# Designing a minibinder against UPF0125 protein EBS16_05775

The target is UPF0125 protein EBS16_05775 from Betaproteobacteria.

Target sequence: MCIEVVYSPEPGQVERVEVRLPEGSLLSQALDQSQLLQKHGLSSESLRTGIWGRRQGLTTPLRDKDRVEVYRDLRCDPKEARRLRYKKRPKATSL

Starting binder: SEEEEEKLEEAYEILQRLEILFSDADPKVVKKFKNLENEESLKKLMIDLGKAIRRAKKRGVSKRRVGNMKELRKELAKLLIDLGFIDKKDVKNQ

Backbone model:
Amino acid sequence: MCIEVVYSPEPGQVERVEVRLPEGSLLSQALDQSQLLQKHGLSSESLRTGIWGRRQGLTTPLRDKDRVEVYRDLRCDPKEARRLRYKKRPKATSL
Amino acid sequence: SEEEEEKLEEAYEILQRLEILFSDADPKVVKKFKNLENEESLKKLMIDLGKAIRRAKKRGVSKRRVGNMKELRKELAKLLIDLGFIDKKDVKNQ
């Protein structure tokens, strides 16, 4: 079974790793074999993952040629989360 | 507010999911996710995503992937409207 694991470490950049797994392998097993968590210092606790743009958990069984996706944690990059908020807000009227 | 913060976090995650979905289907679109610094850049992104989805369909990207792209763009638009970044008219007839 051929699986692609994808992670975007910052906007505009995407890293891909191809892994081969036995039929019926789980999403977590693809992540482990890809070594992406280790490479980028990501914790498996509260990890956000998906398949082809849909959120899926670590225990999800994979199908051949699935793309496993790992999403950035907003708490680890508060600058990204705040950027939209600061640029959206015009002058507040409550003052 | 806490509700506004949750919507911002959801919108940010959807942006990542879209960026990754387009990463092999239309790599030029991935670069458009780098500098979302104001409402005008968000409006432009919504338009560019609509065009990119149409291109992906013409290029033979699977119906499953195109459907997921469309769903995510729709959800992002809803969040951005609710947050006041764009108006409903800005994404009408896309």

All structures and binding outcomes here are computed predictions, with no measured affinities behind them.

## Along the target's strands and G12 loop

The first mutant, V30I+E37N, is predicted to be harmless. Binder I30 rests on target G12 as valine does, and loop position 37 only grazes the target with either side chain. Neither replacement is kept.

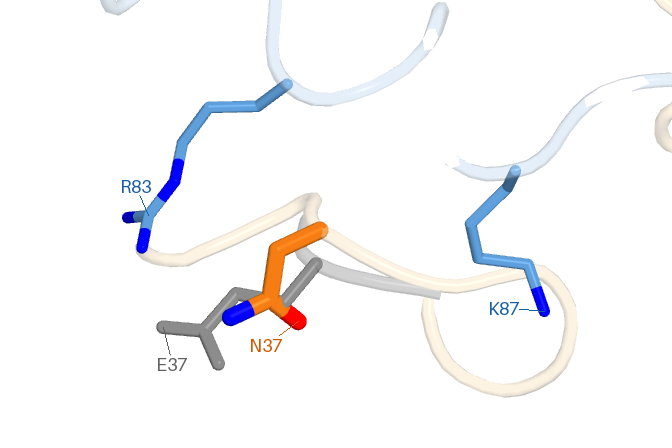
E37N beside target R83 and K87, with the old side chain gray, the new one orange and target residues blue. Here and below, any dashes link polar atoms that lie close in one sampled model; the text goes by what most predictions agree on, which may be fewer bonds.

With L8Y+E19L in helix 1, computed binding stays level, and the starting binder remains the reference. Tyrosine covers target L84 and R85 just as leucine does. Binder L19 trades a contact with target P11 and a hydrogen bond to the G12 backbone for packing against G12 and V14.

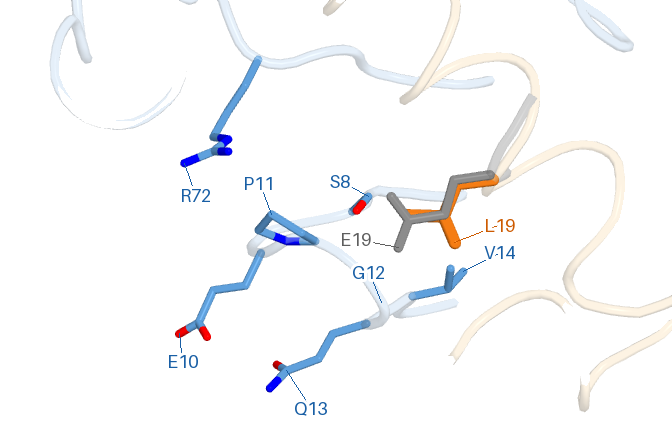
E19L with target P11, G12 and V14.

I20P is predicted to be tolerated, but is not adopted. The helix 1 proline loses contact with target V6, S8 and Y71, yet still touches E69 and keeps the backbone hydrogen bond to R67. Proline usually disrupts helices, so a new hydrogen bond from binder Q16 to target R48 may be compensating.

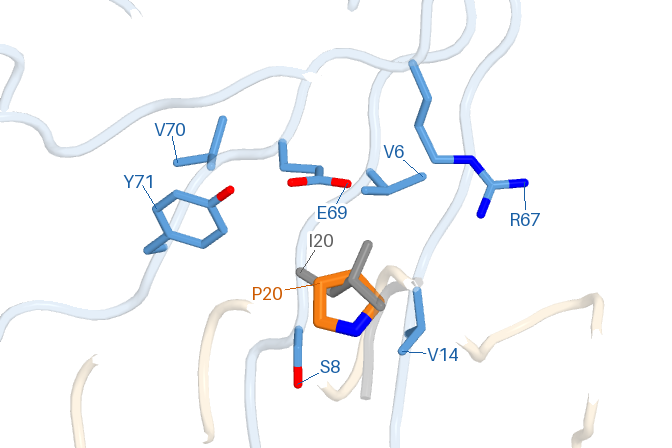
I20P with target V6, S8, R67, E69 and Y71.

## Around target R48, W52 and L74

For E9F+E13K+L21A, all in helix 1, computed binding goes down sharply, and the mutant is dropped. Binder F9 reaches target A81, but K13 replaces salt bridges to target R48 and R55 with a positive charge against R48. Binder A21 no longer covers target W52 and G53, and helix 4 loses its polar links to target R54. Charge reversal and lost packing are both plausible causes.

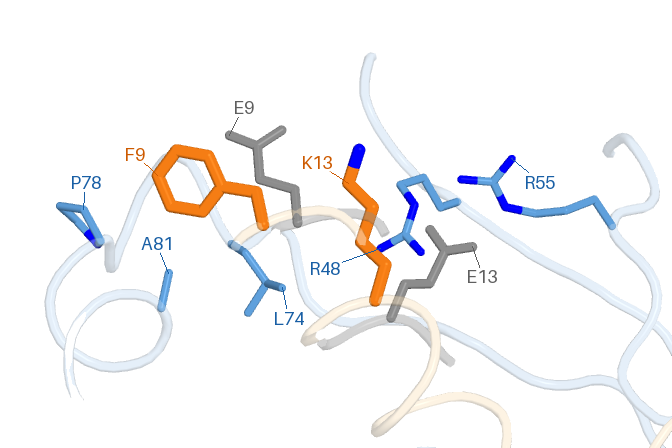
E13K and E9F with target R48, R55, L74 and A81.

Y12D makes the modelled interaction stronger, giving a new best design so far. The helix 1 tyrosine lies against target L74 and E80, while aspartate touches only L74. Binder A11 now meets target L84, and binder D24 pairs with target R16, although some contacts around target W52 go. A small acid probably suits this arginine-rich surface better than a bulky ring.

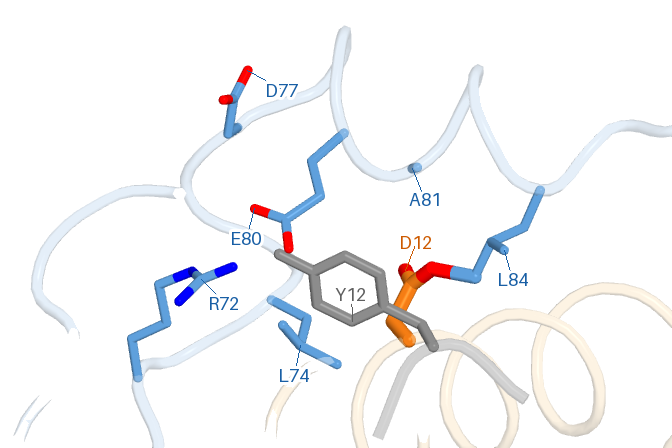
Y12D with target L74, E80 and L84.

The predicted effect of K34W+R64W+E71W is strongly negative, so the Y12D design stands. In helix 4, W64 touches target W52 but gives up arginine's salt bridge to target D66 and hydrogen bond to the P61 backbone. Binder W71 stays on target R54, and W34 in helix 2 meets target P11 and R72. The binder shifts, perhaps through added bulk or the lost polar anchor.

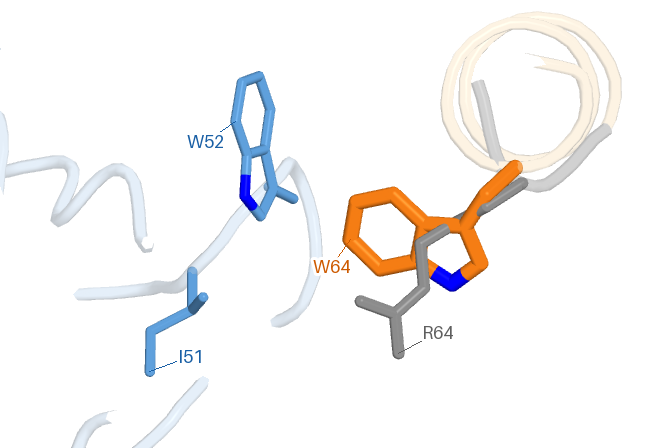
R64W with target I51 and W52, the old binder laid onto the new pose.

I20H+K34V leaves computed binding about the same and is not carried forward. Histidine keeps most of isoleucine's packing on the target strands, holds the backbone link to R67 and adds a hydrogen bond to the V70 backbone. Binder V34 keeps target P11 but loses G12.

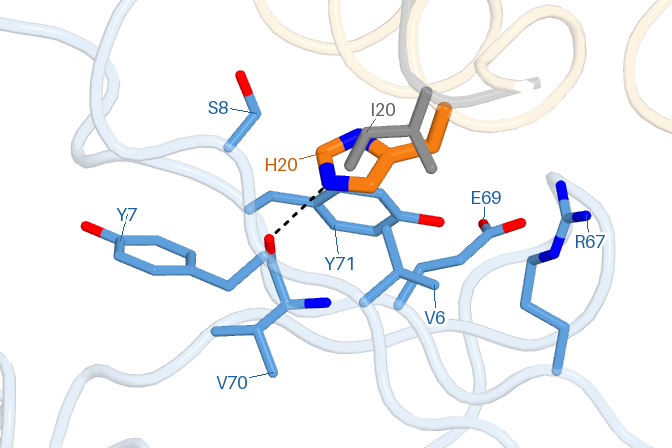
I20H with target V6, R67, E69, V70 and Y71.

## From target L74 to Y86

E9L+E37D is predicted to be helpful and becomes the best design so far. Where glutamate only brushes target L74 and R75, binder L9 packs against both, and binder E6 gains a salt bridge to R75. The shorter D37 loosens its contact with target R83. Added nonpolar packing is a possible explanation, though the replacements are not separated.

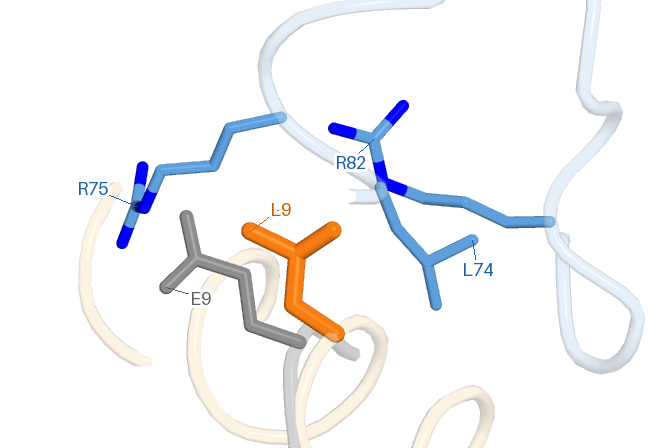
E9L with target L74, R75 and R82.

With D12E+Q16E+R65E, the modelled interaction gets weaker, and the mutant is set aside. Binder E12 reaches further, hydrogen bonding to the backbone of target R83 and L84. Binder E16 stays on target Y71 and R72, and E65 on target W52. Binder I20 loses target V6 and binder R64 loses target I51, but the contacts offer no clear cause.

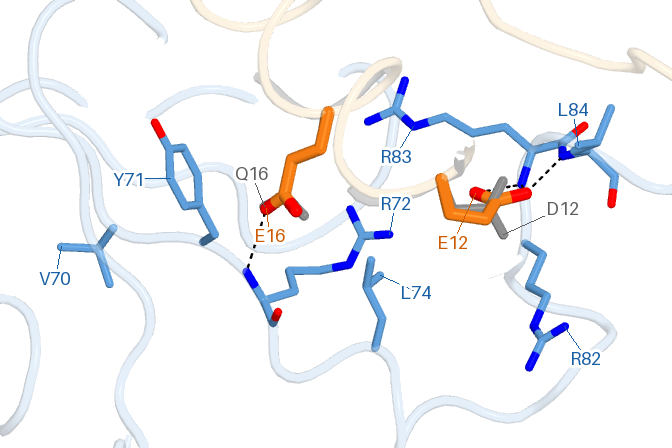
D12E and Q16E with target Y71, R72, R83 and L84.

D12T+E19Q+L42E is predicted to be damaging and is not kept. Binder Q19 gains hydrogen bonds around the target's G12 loop but loses its salt bridge to target R83. T12 touches target L74 without a charge, and E42 in helix 3 largely gives up leucine's packing on target L84. Any of these losses could outweigh the new bonds.

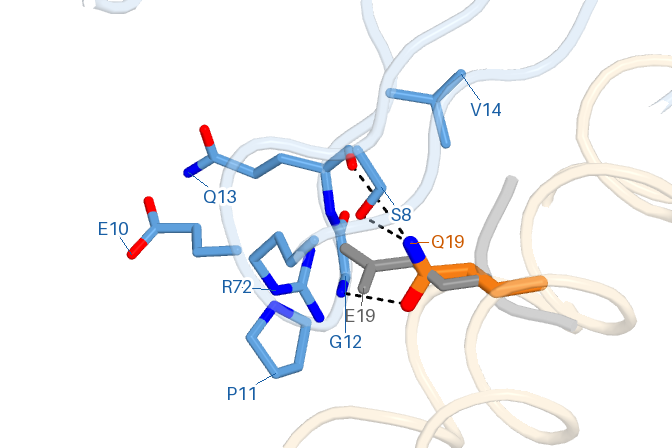
E19Q with target S8, P11, G12, Q13 and V14.

For E19A+N38S+L42K, computed binding goes up, and this is now the best design so far. Binder A19 gives up its links to target G12 and R83, and S38 only skims target K87. Binder K42 leaves target L84 to lie against Y86 and hydrogen bond to its backbone, as a long chain with a polar tip can. In this design, binder D12 also engages target R82, R85 and Y86, so the gain may reflect a better fit along that whole helix.

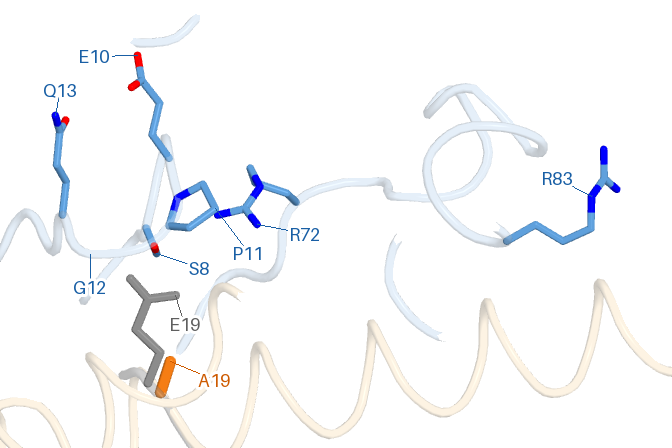
E19A with target P11, G12 and R83.

D37I+R65V has a negative predicted effect, and neither replacement stays. Binder I37 loses the backbone-to-backbone hydrogen bond with target R85, and the binder shifts, taking its F85 off target Y86. Binder V65 still touches target W52 and removes a positive charge near target R67. The branched isoleucine may disfavor the loop shape needed for that backbone bond.

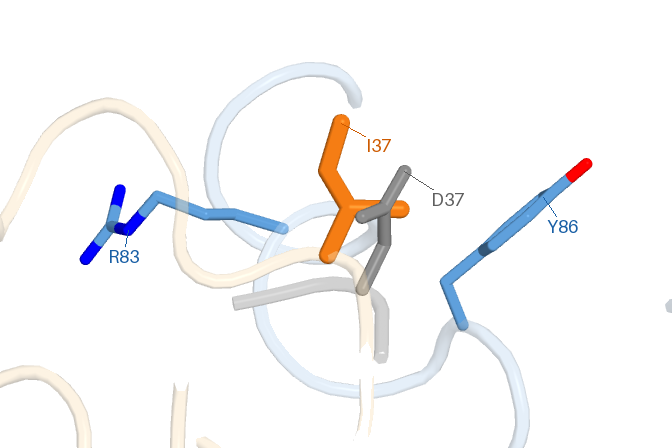
D37I with target R83 and Y86, the old binder laid onto the new pose.

L9Y+D12E+L80I is predicted to be tolerated, leaving the best design so far in place. Binder Y9 keeps target L74 and R75 covered. Binder E12 exchanges the links to target R82, R85 and Y86 for a salt bridge to R83 and bonds to the R83 and L84 backbone. I80 in helix 4 loses target Y86. The new contacts apparently balance the old.

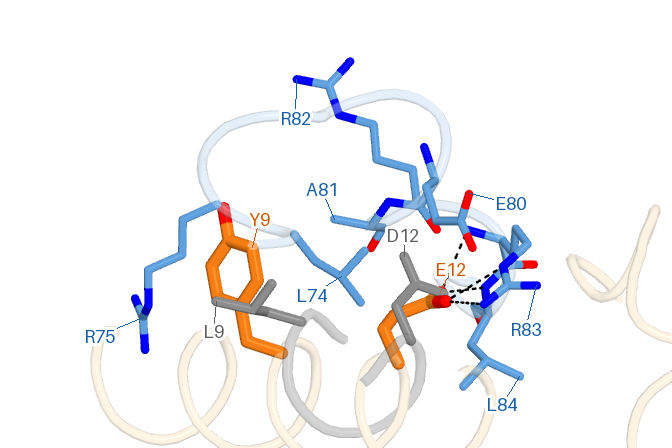
D12E and L9Y with target L74, R75, R82, R83 and L84.

## Helix 4 and the surroundings of the target's basic helix

A77G makes no appreciable difference to computed binding and is not retained. This helix 4 position has no lasting target contact as either alanine or glycine.

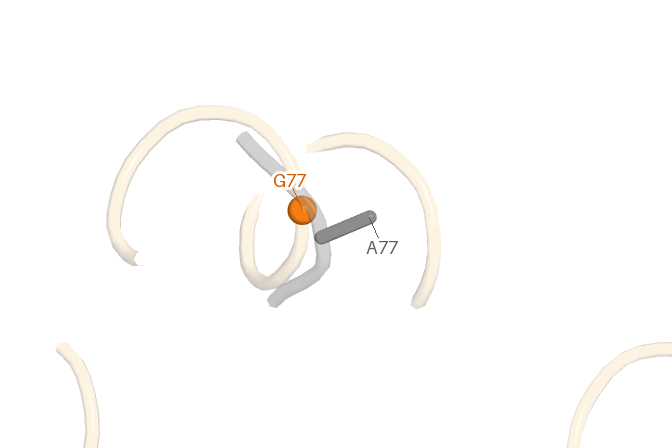
A77G, with no target residue close enough to be drawn.

Under L9E+D12E, the modelled interaction holds steady, so the best design so far is unchanged. Binder E9 loses leucine's packing, while E12 pairs with target R83 and sits near the like-charged E80. Binder F33 and D37 gain backbone bonds to target R83, which may compensate. Leucine at position 9 is evidently dispensable in this setting.

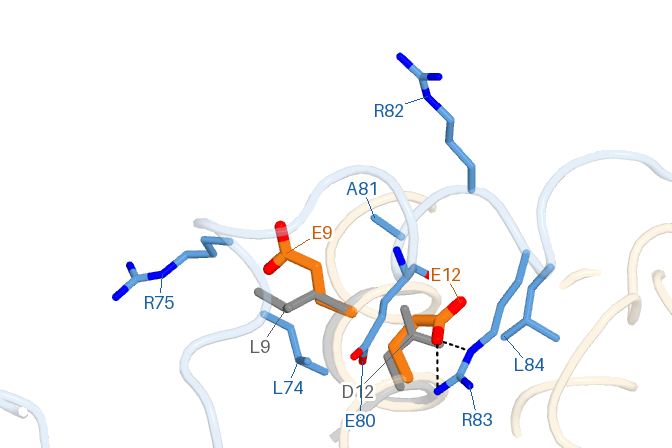
D12E and L9E with target L74, R75, E80 and R83.

D12E+S38A is predicted to be harmful and is discarded. Binder E12 again pairs with target R83 near E80, giving up R82, R85 and Y86, and A38 loses a faint contact with target K87. The binder shifts, and its F85 leaves target Y86. Since other mutants tolerate E12, its effect probably depends on the accompanying replacements.

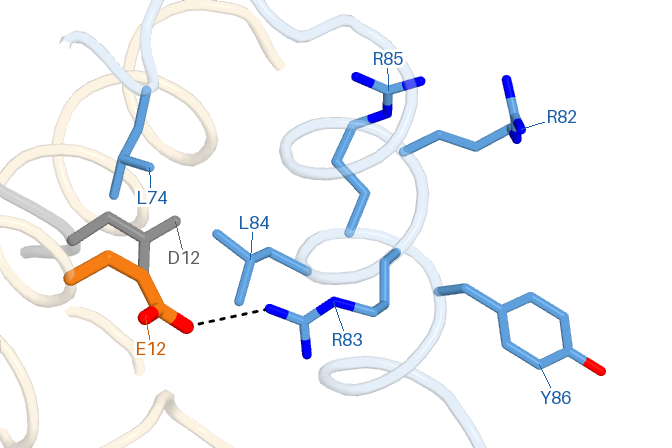
D12E with target R82, R83, R85 and Y86.

## The target's strands and Y86

With I20V+E39M, computed binding goes down, and the mutant is not taken up. Binder V20 keeps target R67 and E69 but loses S8 and Y71, while position 39 in helix 3 has no stable contact either way. Proline sheds similar packing without penalty in an earlier design, so the contacts do not fully explain this result.

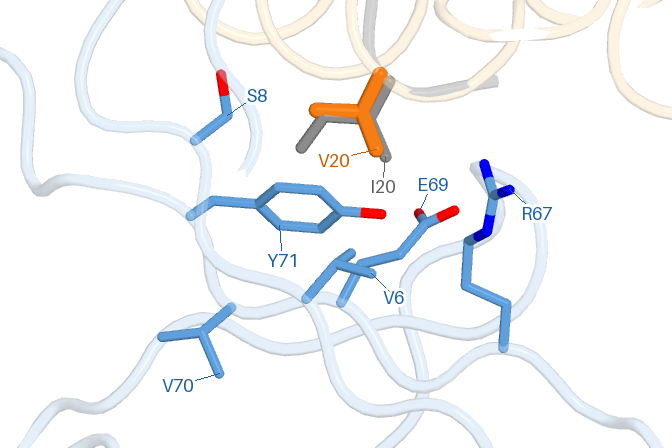
I20V with target S8, R67, E69 and Y71.

K42G weakens the modelled interaction, so lysine stays. Glycine loses both the packing on target Y86 and the hydrogen bond to its backbone, and may also loosen helix 3. This lone replacement supports a real contribution from lysine in the model.

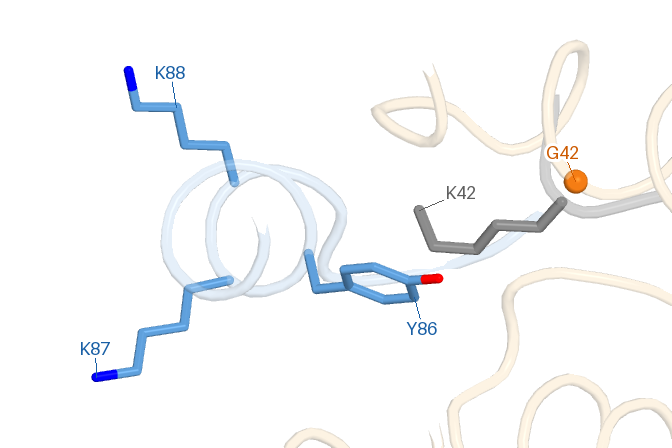
K42G with target Y86, K87 and K88.

## What the target wants from a binder

The best design overall carries E9L+Y12D+E19A+E37D+N38S+L42K. Its predicted binding is far stronger than that of the starting binder, and its interface is modelled with confidence.

Final binder: SEEEEEKLLEADEILQRLAILFSDADPKVVKKFKNLDSEESKKKLMIDLGKAIRRAKKRGVSKRRVGNMKELRKELAKLLIDLGFIDKKDVKNQ

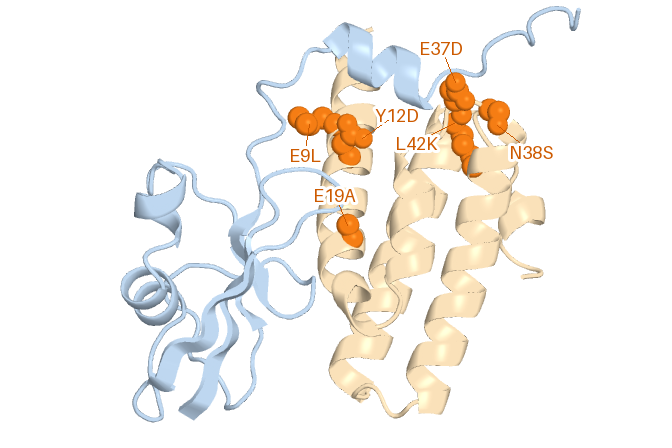
The final complex, target pale blue and binder pale orange, with side chains that differ from the start as orange spheres.

The predictions favor acidic side chains on helix 1 facing the target's arginines. Binder D12 is the best-supported choice, pairing with target R82 and R85 and hydrogen bonding to Y86. Glutamate there is sometimes tolerated but never appears in an improved mutant. Binder E5, E13 and D24 pair with target R83, R48 and R67, respectively.

Target Y86 gathers nonpolar contacts from binder L8, A11, L80 and F85. Beside it, the predictions favor lysine at binder position 42 and a loop that lets D37 bond to the backbone of target R85. Binder Q16, R17 and I20 cover target Y71, while binder L21, R64 and R65 cover target W52, with R64 also pairing with target D66. Binder positions 9 and 20 accept varied side chains, and position 19 can be small.

The combinations to avoid, by the largest predicted losses, are the one that reverses the charge at binder position 13 while shrinking L21, and the one that puts tryptophans at 34, 64 and 71. Glycine at 42 is also disfavored, as is isoleucine at 37 together with valine at 65.